Researcher: The target is the TNT domain-containing protein from Listeria fleischmannii.

Target sequence: MQKGIMEPNNGVIIGTEKIIALQRGETFGRIGSNYGKFVAPRGTNSDKLSLASGTDTSIYKEYVVVREIPKVEVADVAPWFDKPGGGKQMLLPQSIDDLLQAGYIREIKK

Starting minibinder: MSIFKIIRTIFKALMDLVEDLIERKQKSGQISDAKARKFRNKLGEIKDYEMMLGPLDPKTEKDRERNEYLVAKVTELLRALLEEILAQ

The predicted pose of the binder on its target:
């Protein structure tokens, strides 16, 4: 895995970076396939993630933490592309698929 | 005409091609299920960075610089992933 995915001077508001553990019962949403690591709190608007207009966000699923996930990198997204940013971006230590297989998270079905 | 529209189209085609390559090597037995998942995870990370690309005609130098950074990052990650897959 590449270092510096959450580098302070790219993509985020400097000074908002921290490393946390996601606790059992916490929830998050994922835009995109199960093979990525970037997530945000449930219902985070794409504008708060500074995603450009026209970005395909149609693949979206929500998850609940079943077993504590350590070493989650969190920061606030900086404003880009005339979007306000300010939403929380969380970088998981493993992909959604890996965490599902290992029993750390469960999909919230509607 | 926007250079970023062309680049984005090429990236999507390349990412589709890489995904097909992983699937074919997995189904033929050239790579294990675990290795295929590792490659799919790397491809998924690349797709996340591609999703962060901004509009095709950035209005500010700041936004253009971010697009240029993301293009460079996606390009390098795709190159490295393809080399790793082809080394199998």
């Amino acid at each position: 895995m590449q270092k510096g995915i959450m580098e302070p001077n790219n993509g985020v508001i400097i000074g908002t970076e921290k490393i946390i553990a996601l606790q059992r019962g916490e929830t998050f949403g994922r835009i995109g396939s199960n093979y990525g690591k970037f997530v945000a709190p449930r219902g985070t608007n794409s504008d708060k993630l500074s995603l450009a207009s026209g970005t395909d966000t149609s693949i979206y699923k929500e998850y609940v933490v079943v077993r504590e996930i350590p070493k989650v990198e969190v920061a606030d997204v900086a404003p880009w592309f005339d979007k306000p940013g300010g939403g929380k971006q969380m970088l998981l230590p493993q992909s959604i698929d890996d965490l599902l297989q290992a029993g750390y998270i469960r999909e919230i079905k509607k | 005409m926007s250079i970023f529209k062309i680049i984005r189209t090429i990236f999507k085609a390349l990412m589709d091609l890489v995904e097909d390559l992983i699937e074919r090597k997995q189904k033929s037995g050239q790579i294990s299920d675990a290795k295929a998942r590792k490659f799919r995870n790397k491809l998924g990370e690349i797709k996340d960075y591609e999703m962060m690309l901004g509009p095709l005609d950035p209005k500010t130098e700041k936004d253009r610089e971010r697009n240029e950074y993301l293009v460079a990052k996606v390009t390098e990650l795709l190159r490295a992933l393809l080399e790793e897959i082809l080394a199998q």

Modeller: Every structure and outcome here is a computed prediction, with no laboratory measurement behind it.

Researcher: If the starting binder, our baseline, acquires Y49W, which way does binding move?

Modeller: Probably nowhere, so the baseline stays. Tyr49, in the binder's second helix, rests against target Phe38, whereas the larger tryptophan meets target Asn10. Binder Glu45 also gains a salt bridge to target Lys37, without a net benefit.

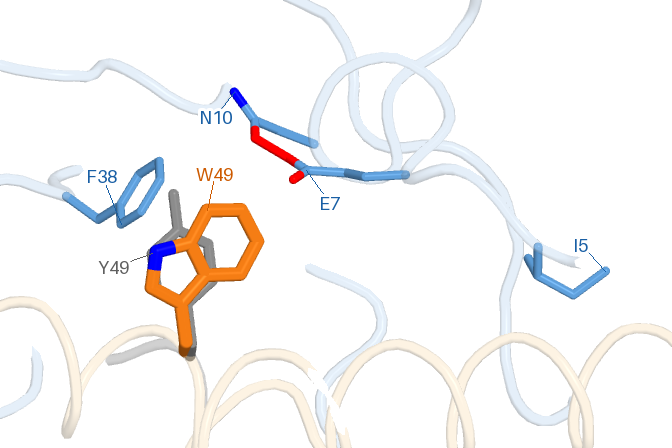
Y49W near target Asn10 and Phe38, with the old side chain gray, the new one orange and target residues blue. Each close-up shows one of several predicted models, with close polar atoms joined by dashes; the description keeps to bonds found in a majority of the models.

Researcher: Does a variant with N41E, M52W and D63E improve binding?

Modeller: No, predicted binding declines sharply, and no reliable complex emerges. In the baseline, Asn41 hydrogen-bonds to target Ser95 and Asp98, Met52 lies against target Phe38, and third-helix Asp63 engages target Phe81. Glutamate beside Asp98 could be repelled, but the three effects cannot be separated.

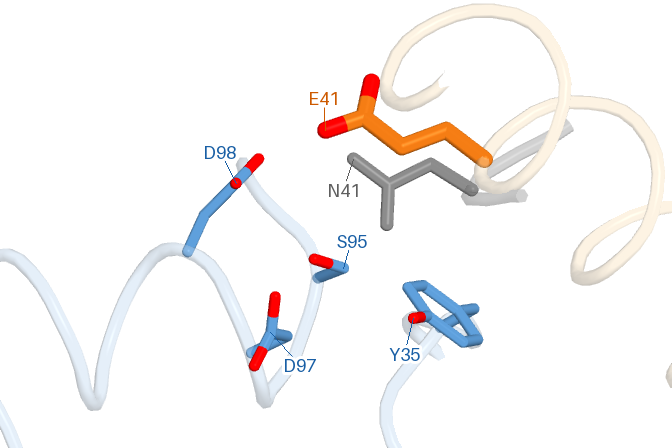
N41E beside target Ser95, Asp97 and Asp98.

Researcher: Is it correct that N41E, R66M and K73Y together outperform the baseline?

Modeller: No, they are predicted to underperform badly, leaving the binder's placement uncertain. Third-helix Arg66 originally leans on target Trp80 and Phe81, while Lys73 has no lasting contact. N41E recurs, making it a suspect, though it is never alone.

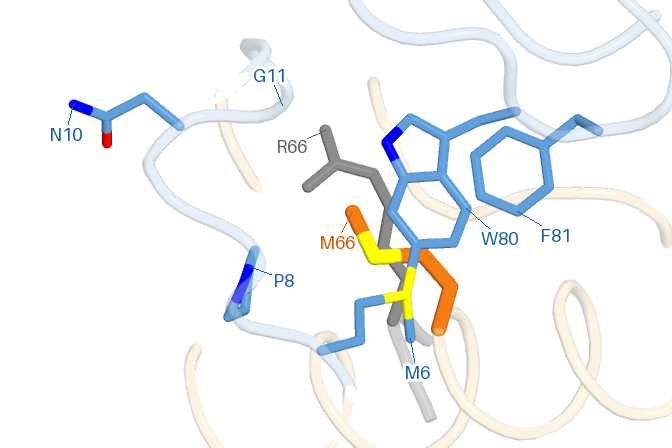
R66M near target Trp80 and Phe81.

Researcher: What impact does G54S have?

Modeller: Predicted binding strength increases, and this variant becomes the baseline. Gly54, in the loop between the binder's second and third helices, only grazes target Ala52 and Phe81. Serine settles against Phe81 as binder Pro55 loses that contact, and binder Tyr49 gains a hydrogen bond to target Asn10. A small side chain may fill the space while restraining the loop.

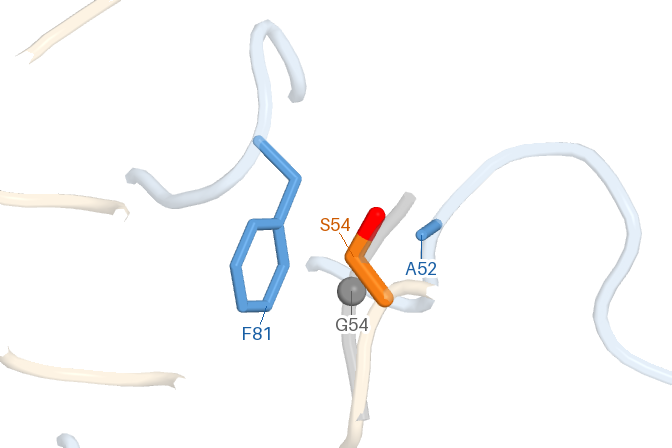
G54S beside target Ala52 and Phe81.

Researcher: Which way would binding move with L53M?

Modeller: Most likely it stays flat, and we keep leucine. This loop residue skims target Ala52 and Thr55, while methionine skims Thr55 and Phe81. Neither appears buried enough to matter much.

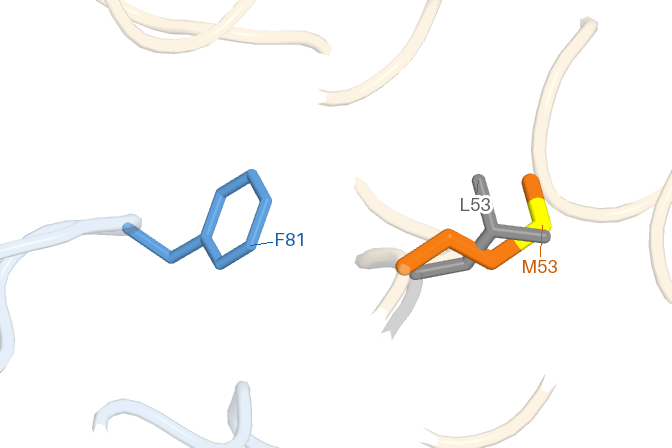
L53M with target Phe81.

Researcher: Does M52K improve on the baseline?

Modeller: No, modelled binding declines steeply. Lysine keeps methionine's contact with target Phe38 and adds a hydrogen bond to target Gln89, while binder Arg37 stops packing against target Asp97. In these surroundings, one bond may not repay the cost of partly burying a charge.

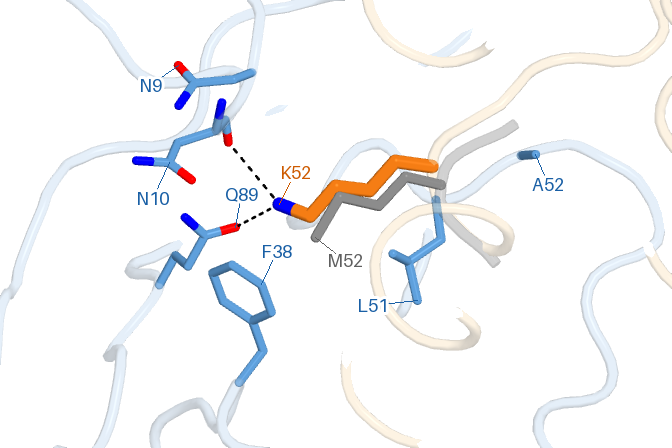
M52K among target Asn10, Phe38 and Gln89.

Researcher: Would you say M1P outperforms the baseline?

Modeller: No, predicted performance is on par, so it is not kept. Neither residue at the binder's amino terminus makes steady contact with the target.

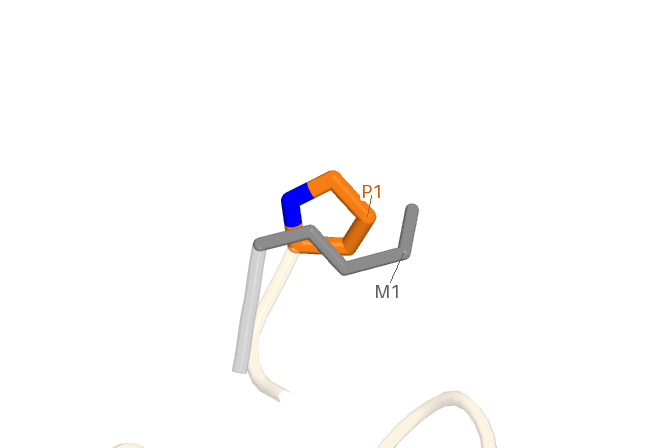
M1P, with no target residue close enough to draw.

Researcher: What is the effect of combining R8H, K59L and D63A?

Modeller: Predicted binding strength decreases greatly, with no dependable binding arrangement. First-helix Arg8 only brushes the target, but loop residue Lys59 forms a salt bridge with target Asp82, and Asp63 hydrogen-bonds to the backbone of target Phe81. Leucine and alanine side chains can make neither bond, which may explain the drop.

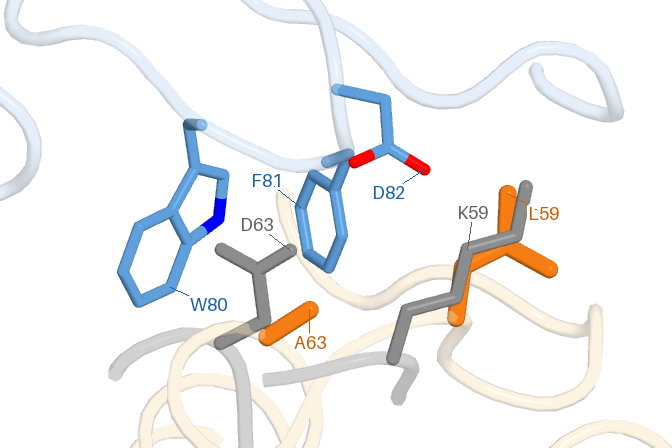
D63A and K59L near target Trp80, Phe81 and Asp82.

Researcher: If the baseline acquires M52K, R66Y and Y69A, where does binding go?

Modeller: Upward, most likely, and all three enter the baseline. Lys52 again contacts target Phe38 and Gln89, but now also hydrogen-bonds to the backbone of target Asn10. Where Arg66 met target Trp80 and Phe81, tyrosine fits against Pro8, Gly11 and Trp80. Ala69 sits against target Pro8, whereas Tyr69 only grazed target Glu7.

Binder Arg8 gains a hydrogen bond to the backbone of target Ser53, and binder Met51 makes backbone hydrogen bonds to target Ala52 and Thr55. Met51 loses target Ile31, however, and the Lys59 salt bridge disappears. Since M52K alone is predicted to hurt, the third-helix replacements may reseat the binder so that lysine's charge is better satisfied. Neither can be credited individually.

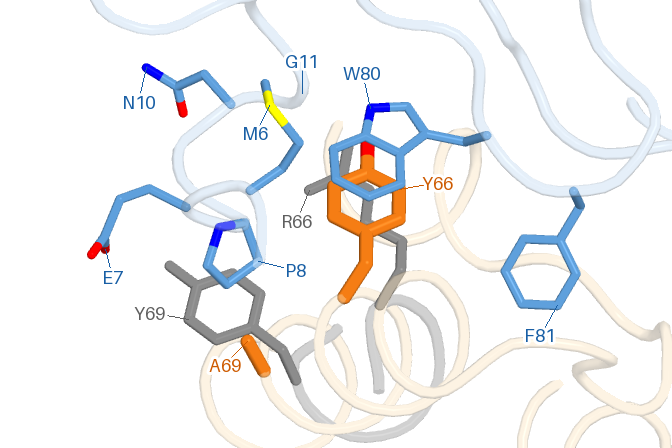
R66Y and Y69A near target Pro8, Gly11 and Trp80.

Researcher: Is binding improved with L56P?

Modeller: No, it is predicted to fall heavily, and the binder has no convincing placement. Loop residue Leu56 nestles against target Phe81 and Asp82. Proline shortens the side chain and constrains the backbone, probably distorting that fit.

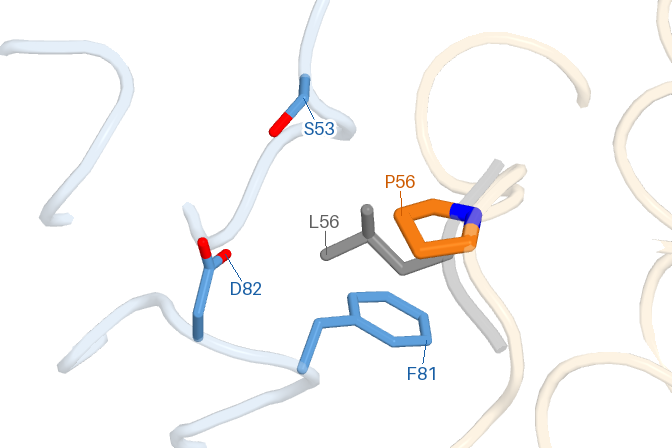
L56P near target Phe81 and Asp82.

Researcher: Does the variant with R37D, R40I and G44A outperform the baseline?

Modeller: No, it is expected to do far worse, and no trustworthy complex forms. Along the second helix, Arg37 makes salt bridges to target Asp97 and Asp98 and a hydrogen bond to target Gln101. Arg40 lies against target Tyr35, and Gly44 skims target Tyr35 and Gly36. Aspartate facing two aspartates is a plausible cause, though the other replacements may contribute.

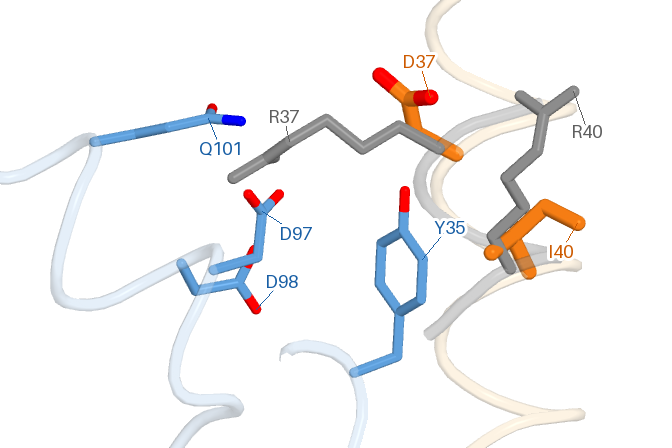
R37D and R40I near target Tyr35, Asp97, Asp98 and Gln101.

Researcher: What impact does L53M have on the present baseline?

Modeller: Predicted binding strength is essentially unaffected, so leucine stays. Leucine skims target Ala52, and methionine also brushes Thr55 and Phe81. The recently gained hydrogen bonds of binder Arg8 and Met51 vanish, while the Lys59 salt bridge and some packing return, apparently an even trade.

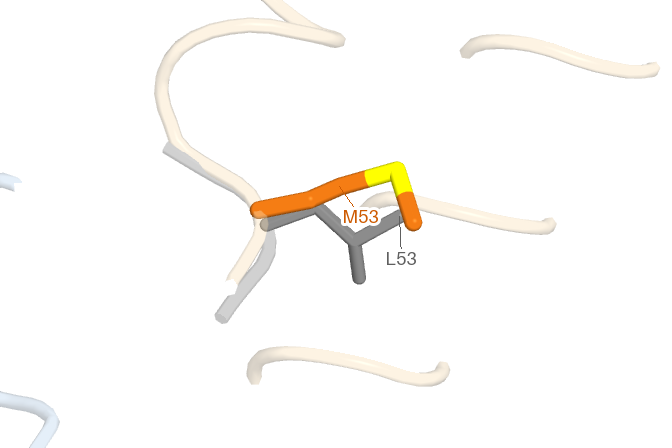
L53M, with no target residue near enough to show.

Researcher: Which direction would P58K take binding?

Modeller: Downward, most likely. Both proline and lysine touch target Phe81 from the loop, but binder Asp63 now sits close to target Asp82, bringing like charges together. The Arg8 and Met51 hydrogen bonds also go. Proline's rigidity may help hold the loop in shape.

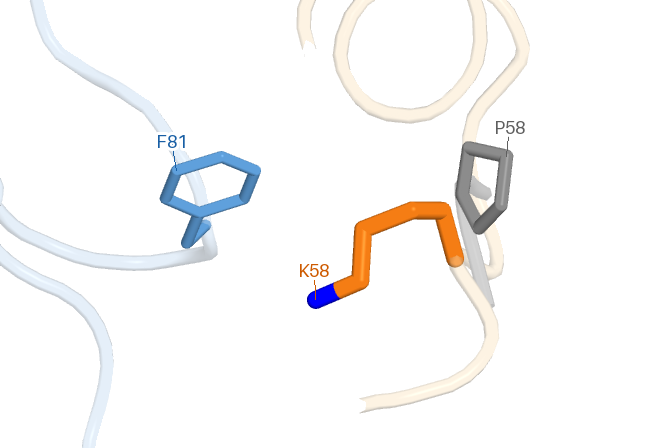
P58K beside target Phe81.

Researcher: Do N41F, L53F and D63F together improve binding?

Modeller: No, predicted binding declines drastically, without a credible docked structure. Phenylalanine cannot reproduce the hydrogen bonds from Asn41 to target Ser95 and Asp98, or from Asp63 to the backbone of target Phe81. Three bulky rings, including one at the lightly engaged position 53, might also crowd the interface.

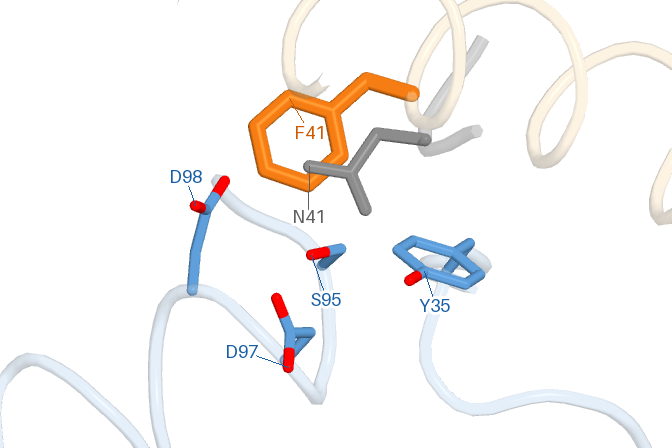
N41F near target Tyr35, Ser95 and Asp98.

Researcher: Is it correct that D48E, D63P and Y66M beat the baseline?

Modeller: No, they are predicted to fall far short, with the binding position unresolved. Second-helix Asp48 forms a salt bridge with target Arg30, hydrogen-bonds to the backbone of target Lys37 and touches target Phe38. Glutamate may be too long for that arrangement. Proline could also disrupt the third helix, and methionine removes the ring beside target Trp80, so the cause is uncertain.

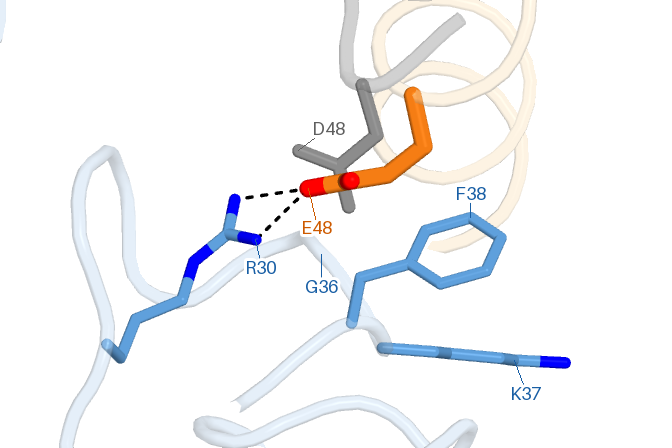
D48E among target Arg30, Lys37 and Phe38.

Researcher: What is the effect of S54G?

Modeller: Predicted binding strength decreases. Serine's packing against target Phe81 dwindles to a glancing touch, binder Pro55 regains that contact, and the Arg8 and Met51 hydrogen bonds are lost. The predictions thus prefer serine to glycine in two backgrounds.

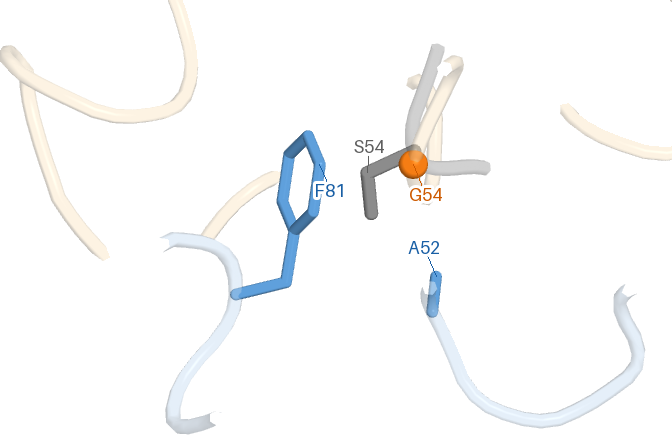
S54G beside target Ala52 and Phe81.

Researcher: With N41L, E65D and A69V, which way does binding move?

Modeller: Probably downward. Leu41 rests on target Tyr35, giving up the hydrogen bonds to Ser95 and Asp98, and binder Arg37 loses its bond to target Gln101. Position 65 has no steady contact either way, and valine, like alanine, meets target Pro8. The lost polar bonds seem the likeliest cause, although N41L is not isolated.

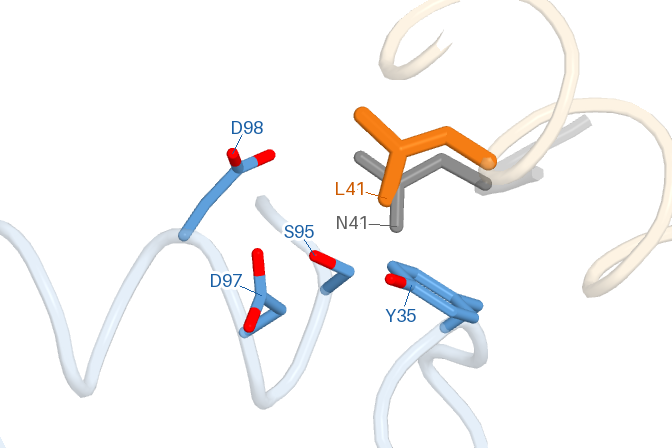
N41L near target Tyr35, Ser95 and Asp98.

Researcher: Does R8H alone improve binding?

Modeller: No, predicted binding is on a par, and the baseline stands. Histidine loses arginine's hydrogen bond to the backbone of target Ser53 and makes no lasting contact. That bond appears dispensable, which hints that K59L or D63A drove the earlier drop involving R8H.

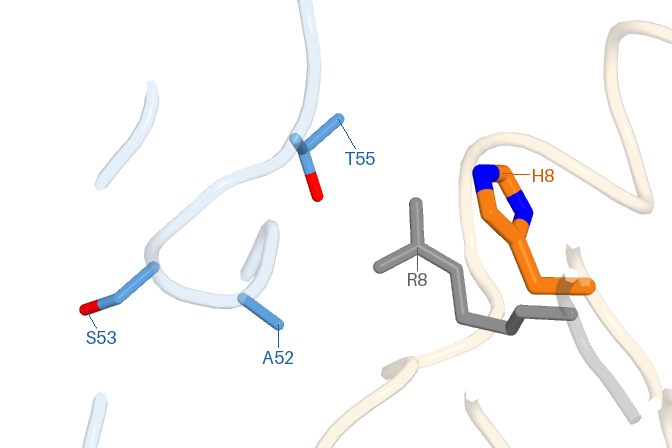
R8H near target Ala52, Ser53 and Thr55.

Researcher: Does D48N outperform the baseline?

Modeller: No, it is predicted to underperform severely. Asparagine still touches target Phe38 and hydrogen-bonds to target Arg30, but the salt bridge and the bond to the backbone of target Lys37 are gone. Binder Leu56 also loses target Asp82. Since the two side chains are so similar in size, the negative charge is probably what matters.

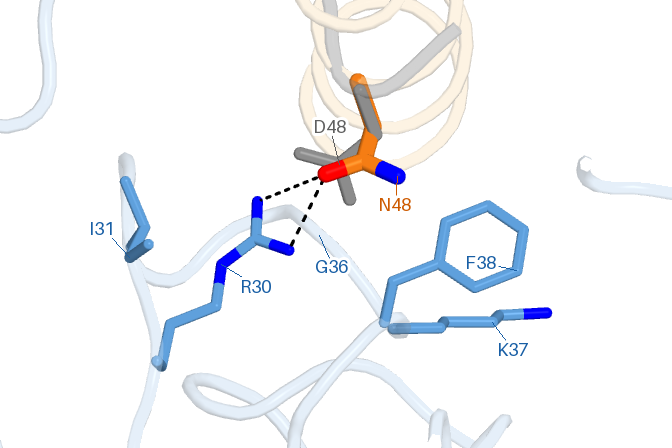
D48N among target Arg30, Lys37 and Phe38.

Researcher: Which design is best overall?

Modeller: The one carrying G54S, M52K, R66Y and Y69A. It is predicted to bind far better than the start, with a confidently modelled interface.

Its sequence is: MSIFKIIRTIFKALMDLVEDLIERKQKSGQISDAKARKFRNKLGEIKDYEMKLSPLDPKTEKDREYNEALVAKVTELLRALLEEILAQ

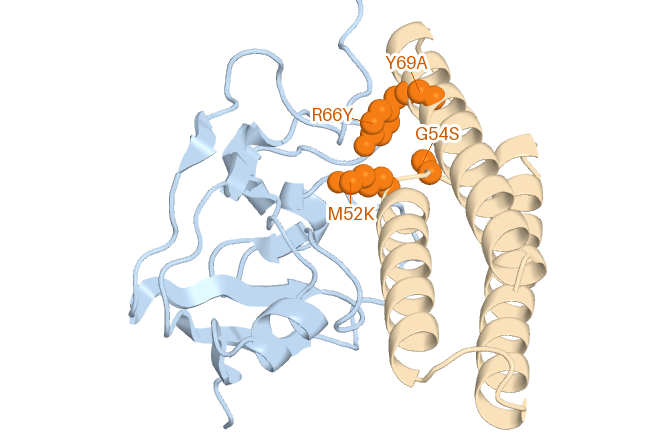
The final complex, with the target pale blue, the binder pale orange and side chains that differ from the start as orange spheres.

Researcher: What does this target want from a binder?

Modeller: Along the second helix, the predictions favor complementary charges and hydrogen bonds. Asp48 facing target Arg30 has the clearest support. Arg37 facing target Asp97 and Asp98, and Asn41 bonding to target Ser95 and Asp98, also look important, though they change only in combinations.

Around target Phe81, the predictions favor a well-shaped loop with small Ser54, hydrophobic Leu56 and rigid Pro58, followed by Asp63 bonding to the target backbone. They favor Lys52 when accompanied by aromatic Tyr66 and small Ala69, which cover target Pro8, Gly11 and Trp80 between them. Binder positions 1, 8, 49 and 53 tolerate the single replacements tried.

The predictions argue against neutralizing Asp48, putting glycine at 54, proline at 56 or lysine at 58, and introducing Lys52 alone. More tentatively, they discourage replacing Asp63 or placing acidic side chains opposite the target's Asp97 and Asp98.